# Mutating a nanobody against inorganic diphosphatase

The target was a eukaryotic inorganic diphosphatase.

Target sequence: MEIATGEPFNPIKQDTKNGKLREYGWGEMMFNYGAMPQTWEDPSHTTEGTGCIGDNDPIDVVEIGTKQWRTGSVVQVKILGVLALIDDNETDWKVICINVEDHYAPMINDVADIEAHMPGCITAIHDWLRDYKLPQVNKYGYEGKCMGRDFAEATVAETHEFWKLLIEQRGGQATV

Starting nanobody, numbered sequentially along the chain: EVQLVESGGGLVQAGGSLRLSCVASGITISNNGLAWYRQPPGNERDWVATIRPDSTVYADSVKGRFTVSRDNAKNTLYLQMNSLEPEDTATYYCWDFNEEIWGQGTLVTVSS

All structures and effects on binding described here are a model's predictions, not measurements.

## CDR2 and the middle of CDR3

Trial 1 introduced T50P+P53K into CDR2 of the starting nanobody, which served as the first template. T50 had only grazed the target's E158, while P53 had rested against the target's E48. The pair was predicted to be a large regression from the template and was discarded. The variant could not be placed reliably on the target. Adding one proline and removing another may have disturbed the backbone of CDR2, but the effects of the two mutations could not be separated.

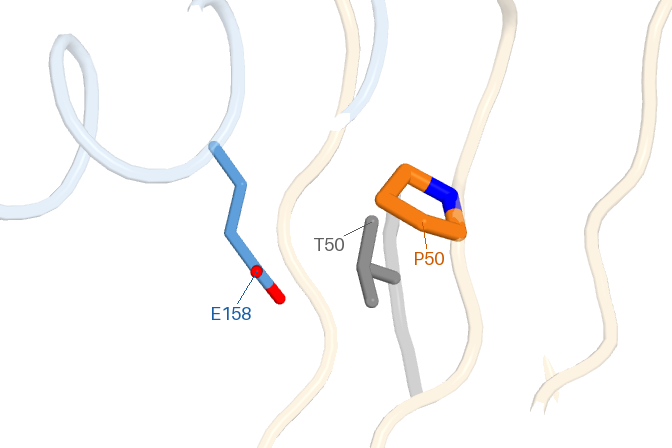
T50P is shown with the target's E158, with the old side chain in gray, the new one in orange and target residues in blue. Only one of the repeated predictions is pictured each time, with dashes for its possible hydrogen bonds; a bond that most other predictions lack is treated as absent in the text.

Trial 2 made the mutation N98K in CDR3, where the asparagine had been in slight contact with the target's Y142. The variant was predicted to bind more tightly than the template, and it became the new template. The lysine only brushed the target's M147. Elsewhere in the binder, D54 gained a hydrogen bond to the target's H45, and E100 lost its packing against the target's F151. These contacts did not clearly explain the gain, although an added positive charge may have suited a site with several acidic residues.

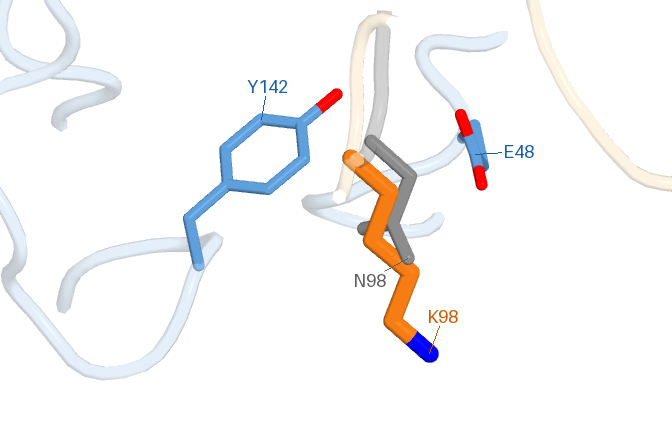
N98K is shown with the target's E48 and Y142.

Trial 3 changed the same position with K98G, removing the side chain that had brushed the target's M147. The predicted effect on binding was unfavorable, so K98 was kept. The glycine made marginal contact with the target's Y142, and the binder's E100 again lay against the target's F151. Since lysine had outperformed both asparagine and glycine, its length or charge probably contributed something that its sparse contacts did not reveal.

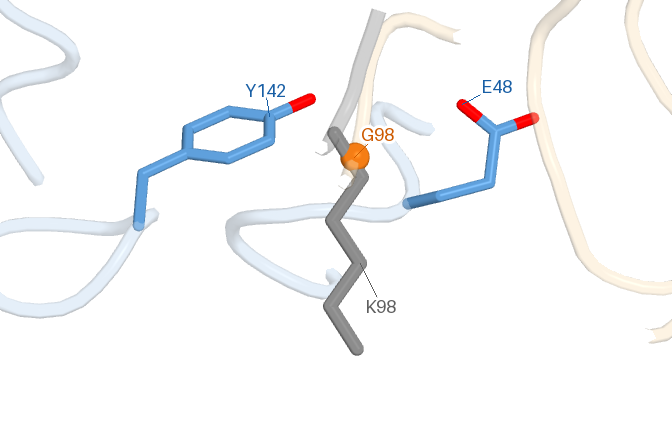
K98G is shown with the target's E48 and Y142.

## The CDR loops facing the target's E48 and helix

Trial 4 introduced G33D in CDR1, where the glycine lay at the edge of contact with the target's E48. The model predicted a large regression, and the template was retained. No dependable binding arrangement emerged. The mutation had put a side chain where there had been none, so crowding was a likely cause, perhaps made worse by repulsion between the aspartate and the target's glutamate.

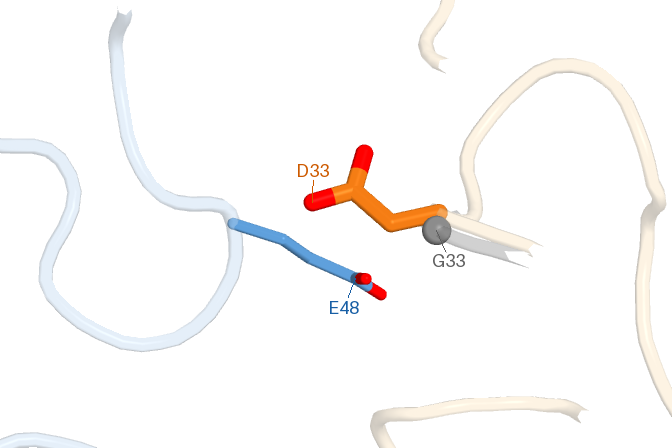
G33D is shown with the target's E48.

Trial 5 combined S55G+V57Y in CDR2. S55 had lightly touched the target's H45 and E158, and V57 had sat against E158 and E161 on the target's helix. This variant was expected to bind much less tightly than the template and was set aside. Its position on the target was uncertain. The tyrosine may have been too bulky for the valine's place, or the glycine may have loosened the loop, and the trial did not distinguish between these explanations.

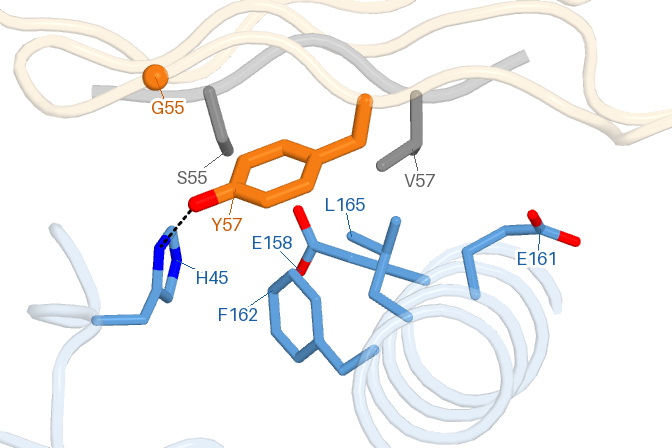
V57Y and S55G are shown with the target's H45, E158, E161, F162 and L165.

Trial 6 paired N32D+F97P. In CDR1, N32 had made only slight contact with the target's E48, whereas in CDR3, F97 had lain against the target's F151 and A154. The prediction for binding was strongly unfavorable, and neither mutation was kept. The model found no convincing complex. Proline took an aromatic ring away from a hydrophobic patch and restricted the backbone, while aspartate brought a negative charge near the target's E48. Either could have contributed.

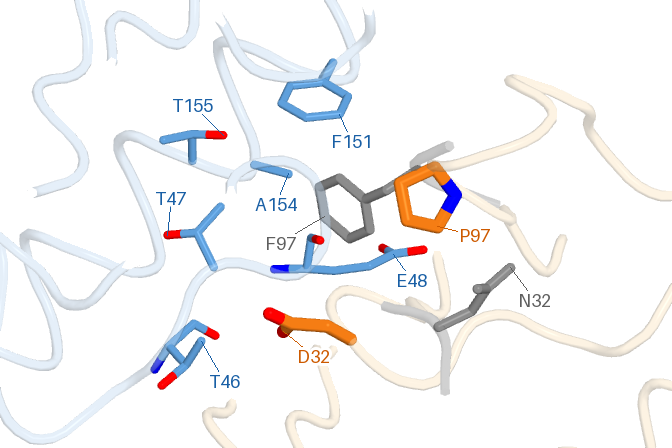
F97P and N32D are shown, with the variant laid onto the template's pose, near target residues including E48, F151 and A154.

Trial 7 tested V57H alone, replacing the valine that rested on the target's E158 and E161. The result was a large predicted regression, and V57 stayed. Again the nanobody could not be positioned with confidence. Both variants with a ring at position 57 had now fared badly, and this one carried no second mutation. A compact aliphatic side chain therefore seemed better suited to lying against this part of the helix.

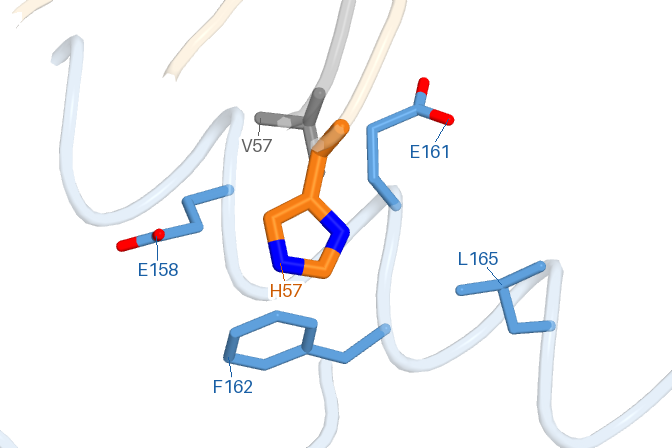
V57H is shown with the target's E158, E161, F162 and L165.

## CDR2 and its CDR1 neighbors

Trial 8 made the mutation T50M in CDR2, where the short threonine had scarcely reached the target's A154 and E158. The variant was predicted to bind much more tightly, and it replaced the template, so that M50 and K98 were both carried forward. The methionine now lay firmly against those two target residues. The binder's K98 and E100 also gained packing against the target's Y142 and F151, respectively. In exchange, the binder's Y37 lost a hydrogen bond to the backbone of the target's D150, and V57 lost its packing against the target's E158.

The likely reason for the gain was better filling of space. An alanine on a helix leaves a shallow nonpolar surface, and the neighboring glutamate has a nonpolar stem beneath its charged tip. A long, flexible methionine could cover both without needing a hydrogen-bonding partner.

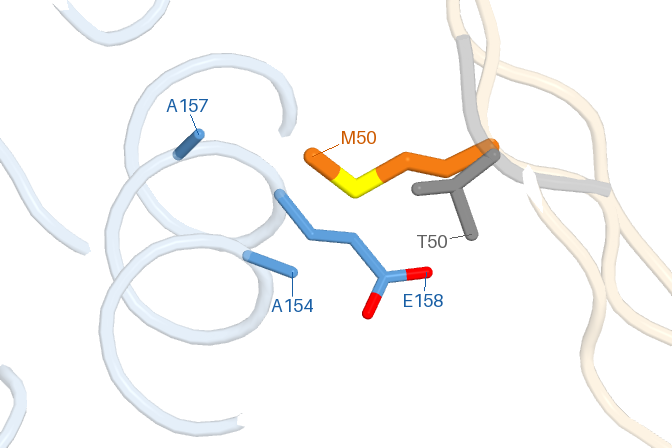
T50M is shown with the target's A154, A157 and E158.

Trial 9 introduced N32E+Y58W. N32 in CDR1 had grazed the target's E48, and Y58 in CDR2 had grazed the target's E161. The predicted effect was favorable, and both mutations entered the template. E32 made no consistent contact with the target, and W58 still only skimmed the target's E161.

The contact changes lay mainly elsewhere. The binder's M50 gained packing against the target's A157, and P53 against the target's E48. The binder lost the hydrogen bond from the G33 backbone to the target's E48, the one from D54 to the target's H45, and the packing of R52 against the target's E158. A small adjustment in fit may have been responsible, but the contacts gave no clear explanation, and neither mutation could be credited alone.

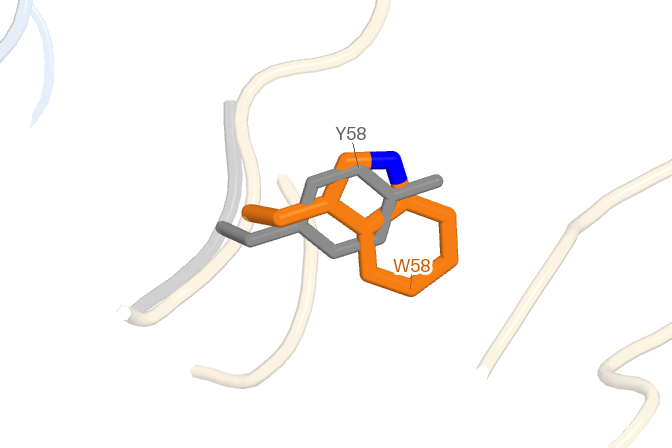
Y58W is shown with no target residue close enough to be drawn.

Trial 10 tested R52Y in CDR2. The arginine had rested against the target's H45 and formed salt bridges with both E48 and E158, linking a target loop to the helix. The mutation was predicted to be a large regression and was dropped. No reliable complex was obtained. Tyrosine could supply a flat surface and a hydroxyl group, but it presumably could not replace a positively charged group that engaged two carboxylates at once.

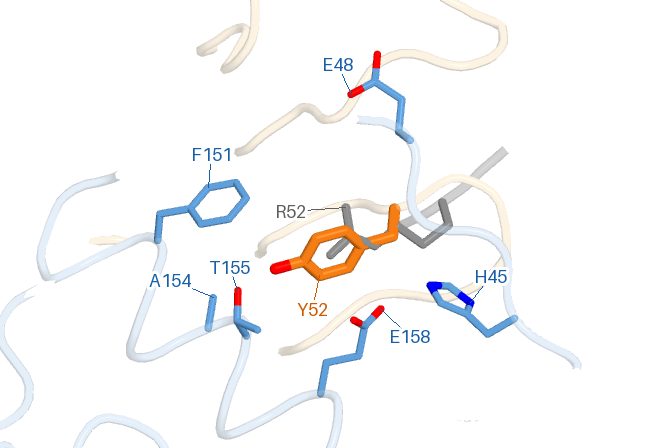
R52Y is shown with target residues including H45, E48 and E158.

Trial 11 introduced G33Y at the CDR1 glycine that just reached the target's E48. This variant was expected to bind far less tightly, so the template was unchanged. The model could not settle on a placement for it. Tyrosine is uncharged, so repulsion alone could not account for the results with both tyrosine and aspartate. A lack of room, or a backbone shape that needed glycine, would fit both.

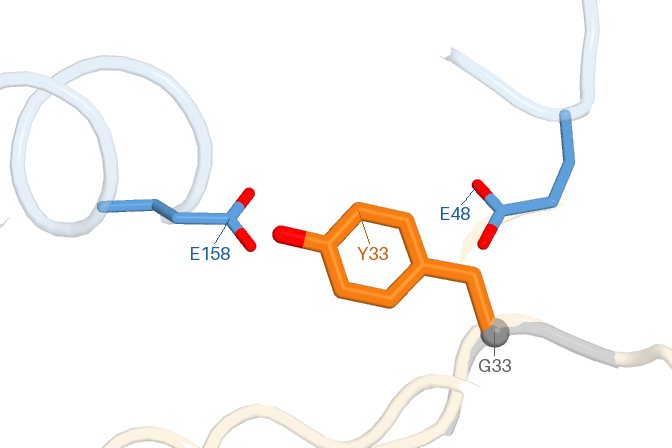
G33Y is shown with the target's E48 and E158, with the variant laid onto the template's pose.

## The CDR3 glutamate and the CDR2 loop

Trial 12 made the mutation E100L in CDR3. The glutamate had formed a salt bridge with the target's K145, accepted a hydrogen bond from the backbone of G148, and lain against M147 and F151. The predicted effect on binding was strongly unfavorable, and E100 was retained. Leucine did make nonpolar contacts with the target's Y142, K145 and F151, but the nanobody shifted. The binder's W47, P53 and W95 lost their packing against the target's E161, E48 and D150, respectively. The glutamate's polar interactions had probably helped to hold the whole interface in register.

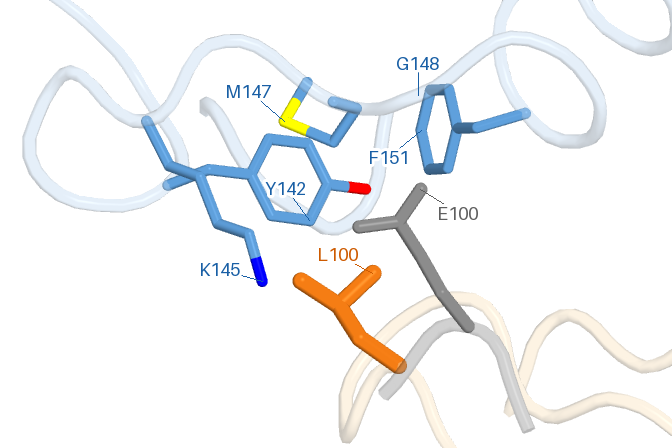
E100L is shown with the target's Y142, K145, M147, G148 and F151.

Trial 13 tested E100D, shortening the same side chain that linked the target's K145 and G148 and lay on M147 and F151. It was a large predicted regression, and the template stood. This time there was no trustworthy placement at all. Aspartate kept the charge but was one methylene group shorter. Taken with the leucine result, this suggested that the position needed both a carboxylate and enough length to deliver it to the target's loop.

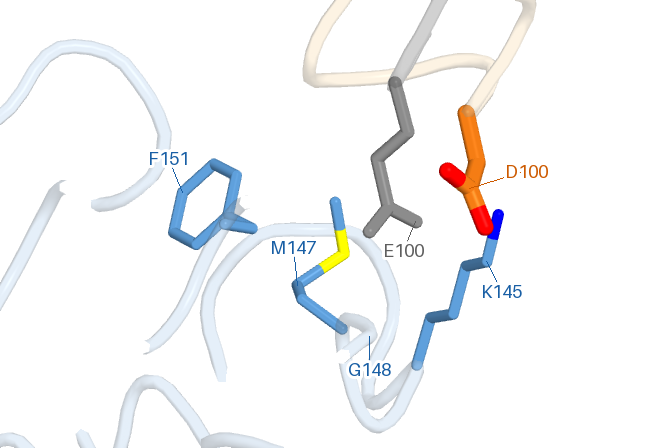
E100D is shown with the target's K145, M147, G148 and F151.

Trial 14 introduced P53N in CDR2, where the proline had rested on the target's E48. The variant was predicted to bind about as tightly as the template, and P53 was kept. The asparagine formed a hydrogen bond to the backbone of the target's T46. The binder's G33 regained its backbone hydrogen bond to the target's E48, but E32 came close to that same negatively charged residue. The new hydrogen bonds may have roughly offset the lost packing and the added repulsion.

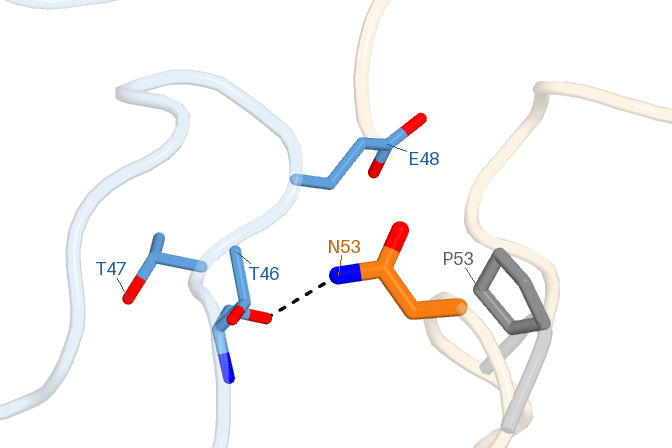
P53N is shown with the target's T46, T47 and E48.

Trial 15 tested R52K, replacing the arginine that lay against the target's H45 and bridged E48 and E158. The prediction was strongly unfavorable, and R52 remained. The variant had no well-defined position on the target. Lysine preserved the positive charge, but its single amino group lacks the breadth and hydrogen-bonding capacity of arginine's flat guanidinium. With neither lysine nor tyrosine serving as a substitute, the site appeared to need both the charge and the shape.

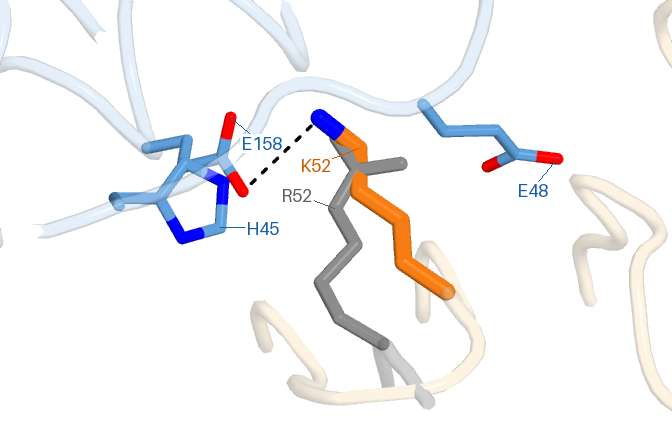
R52K is shown with the target's H45, E48 and E158.

## The interface as a whole

The best design was the template established in trial 9, carrying N32E+T50M+Y58W+N98K. It was predicted to bind far better than the starting nanobody, and its interface was modelled with confidence.

Final sequence: EVQLVESGGGLVQAGGSLRLSCVASGITISNEGLAWYRQPPGNERDWVAMIRPDSTVWADSVKGRFTVSRDNAKNTLYLQMNSLEPEDTATYYCWDFKEEIWGQGTLVTVSS

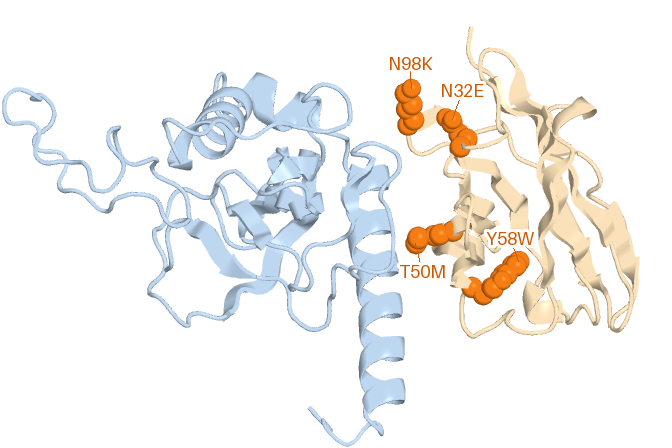
The final complex is shown with the target in pale blue, the binder in pale orange and the side chains that differ from the start as orange spheres.

The predictions favored a binder that covered the target's helix from D150 to K164 and held the loops on either side through precisely placed charges. On one side, the binder needed arginine at position 52 to bridge the target's E48 and E158. On the other, it needed glutamate at position 100 to reach the target's K145 and the backbone of G148.

Between these anchors, the model favored methionine at binder position 50, covering the target's A154, A157 and E158, and a compact valine at position 57 against E161. The binder's F97 covered the target's F151 and A154, although it was never mutated alone. The binder's W47, W95 and W102 also lay along the helix, and D60 paired with the target's K164, but none of these was tested. Lysine was the preferred residue of those tried at binder position 98, near the target's Y142. Position 53 accepted proline or asparagine, and E32 and W58 were supported only as a pair.

The predictions argued against replacing the binder's G33, putting a ring at position 57, and using combinations that introduced proline at position 50 or 97. They also argued against substituting either charged anchor, even with a residue of the same charge.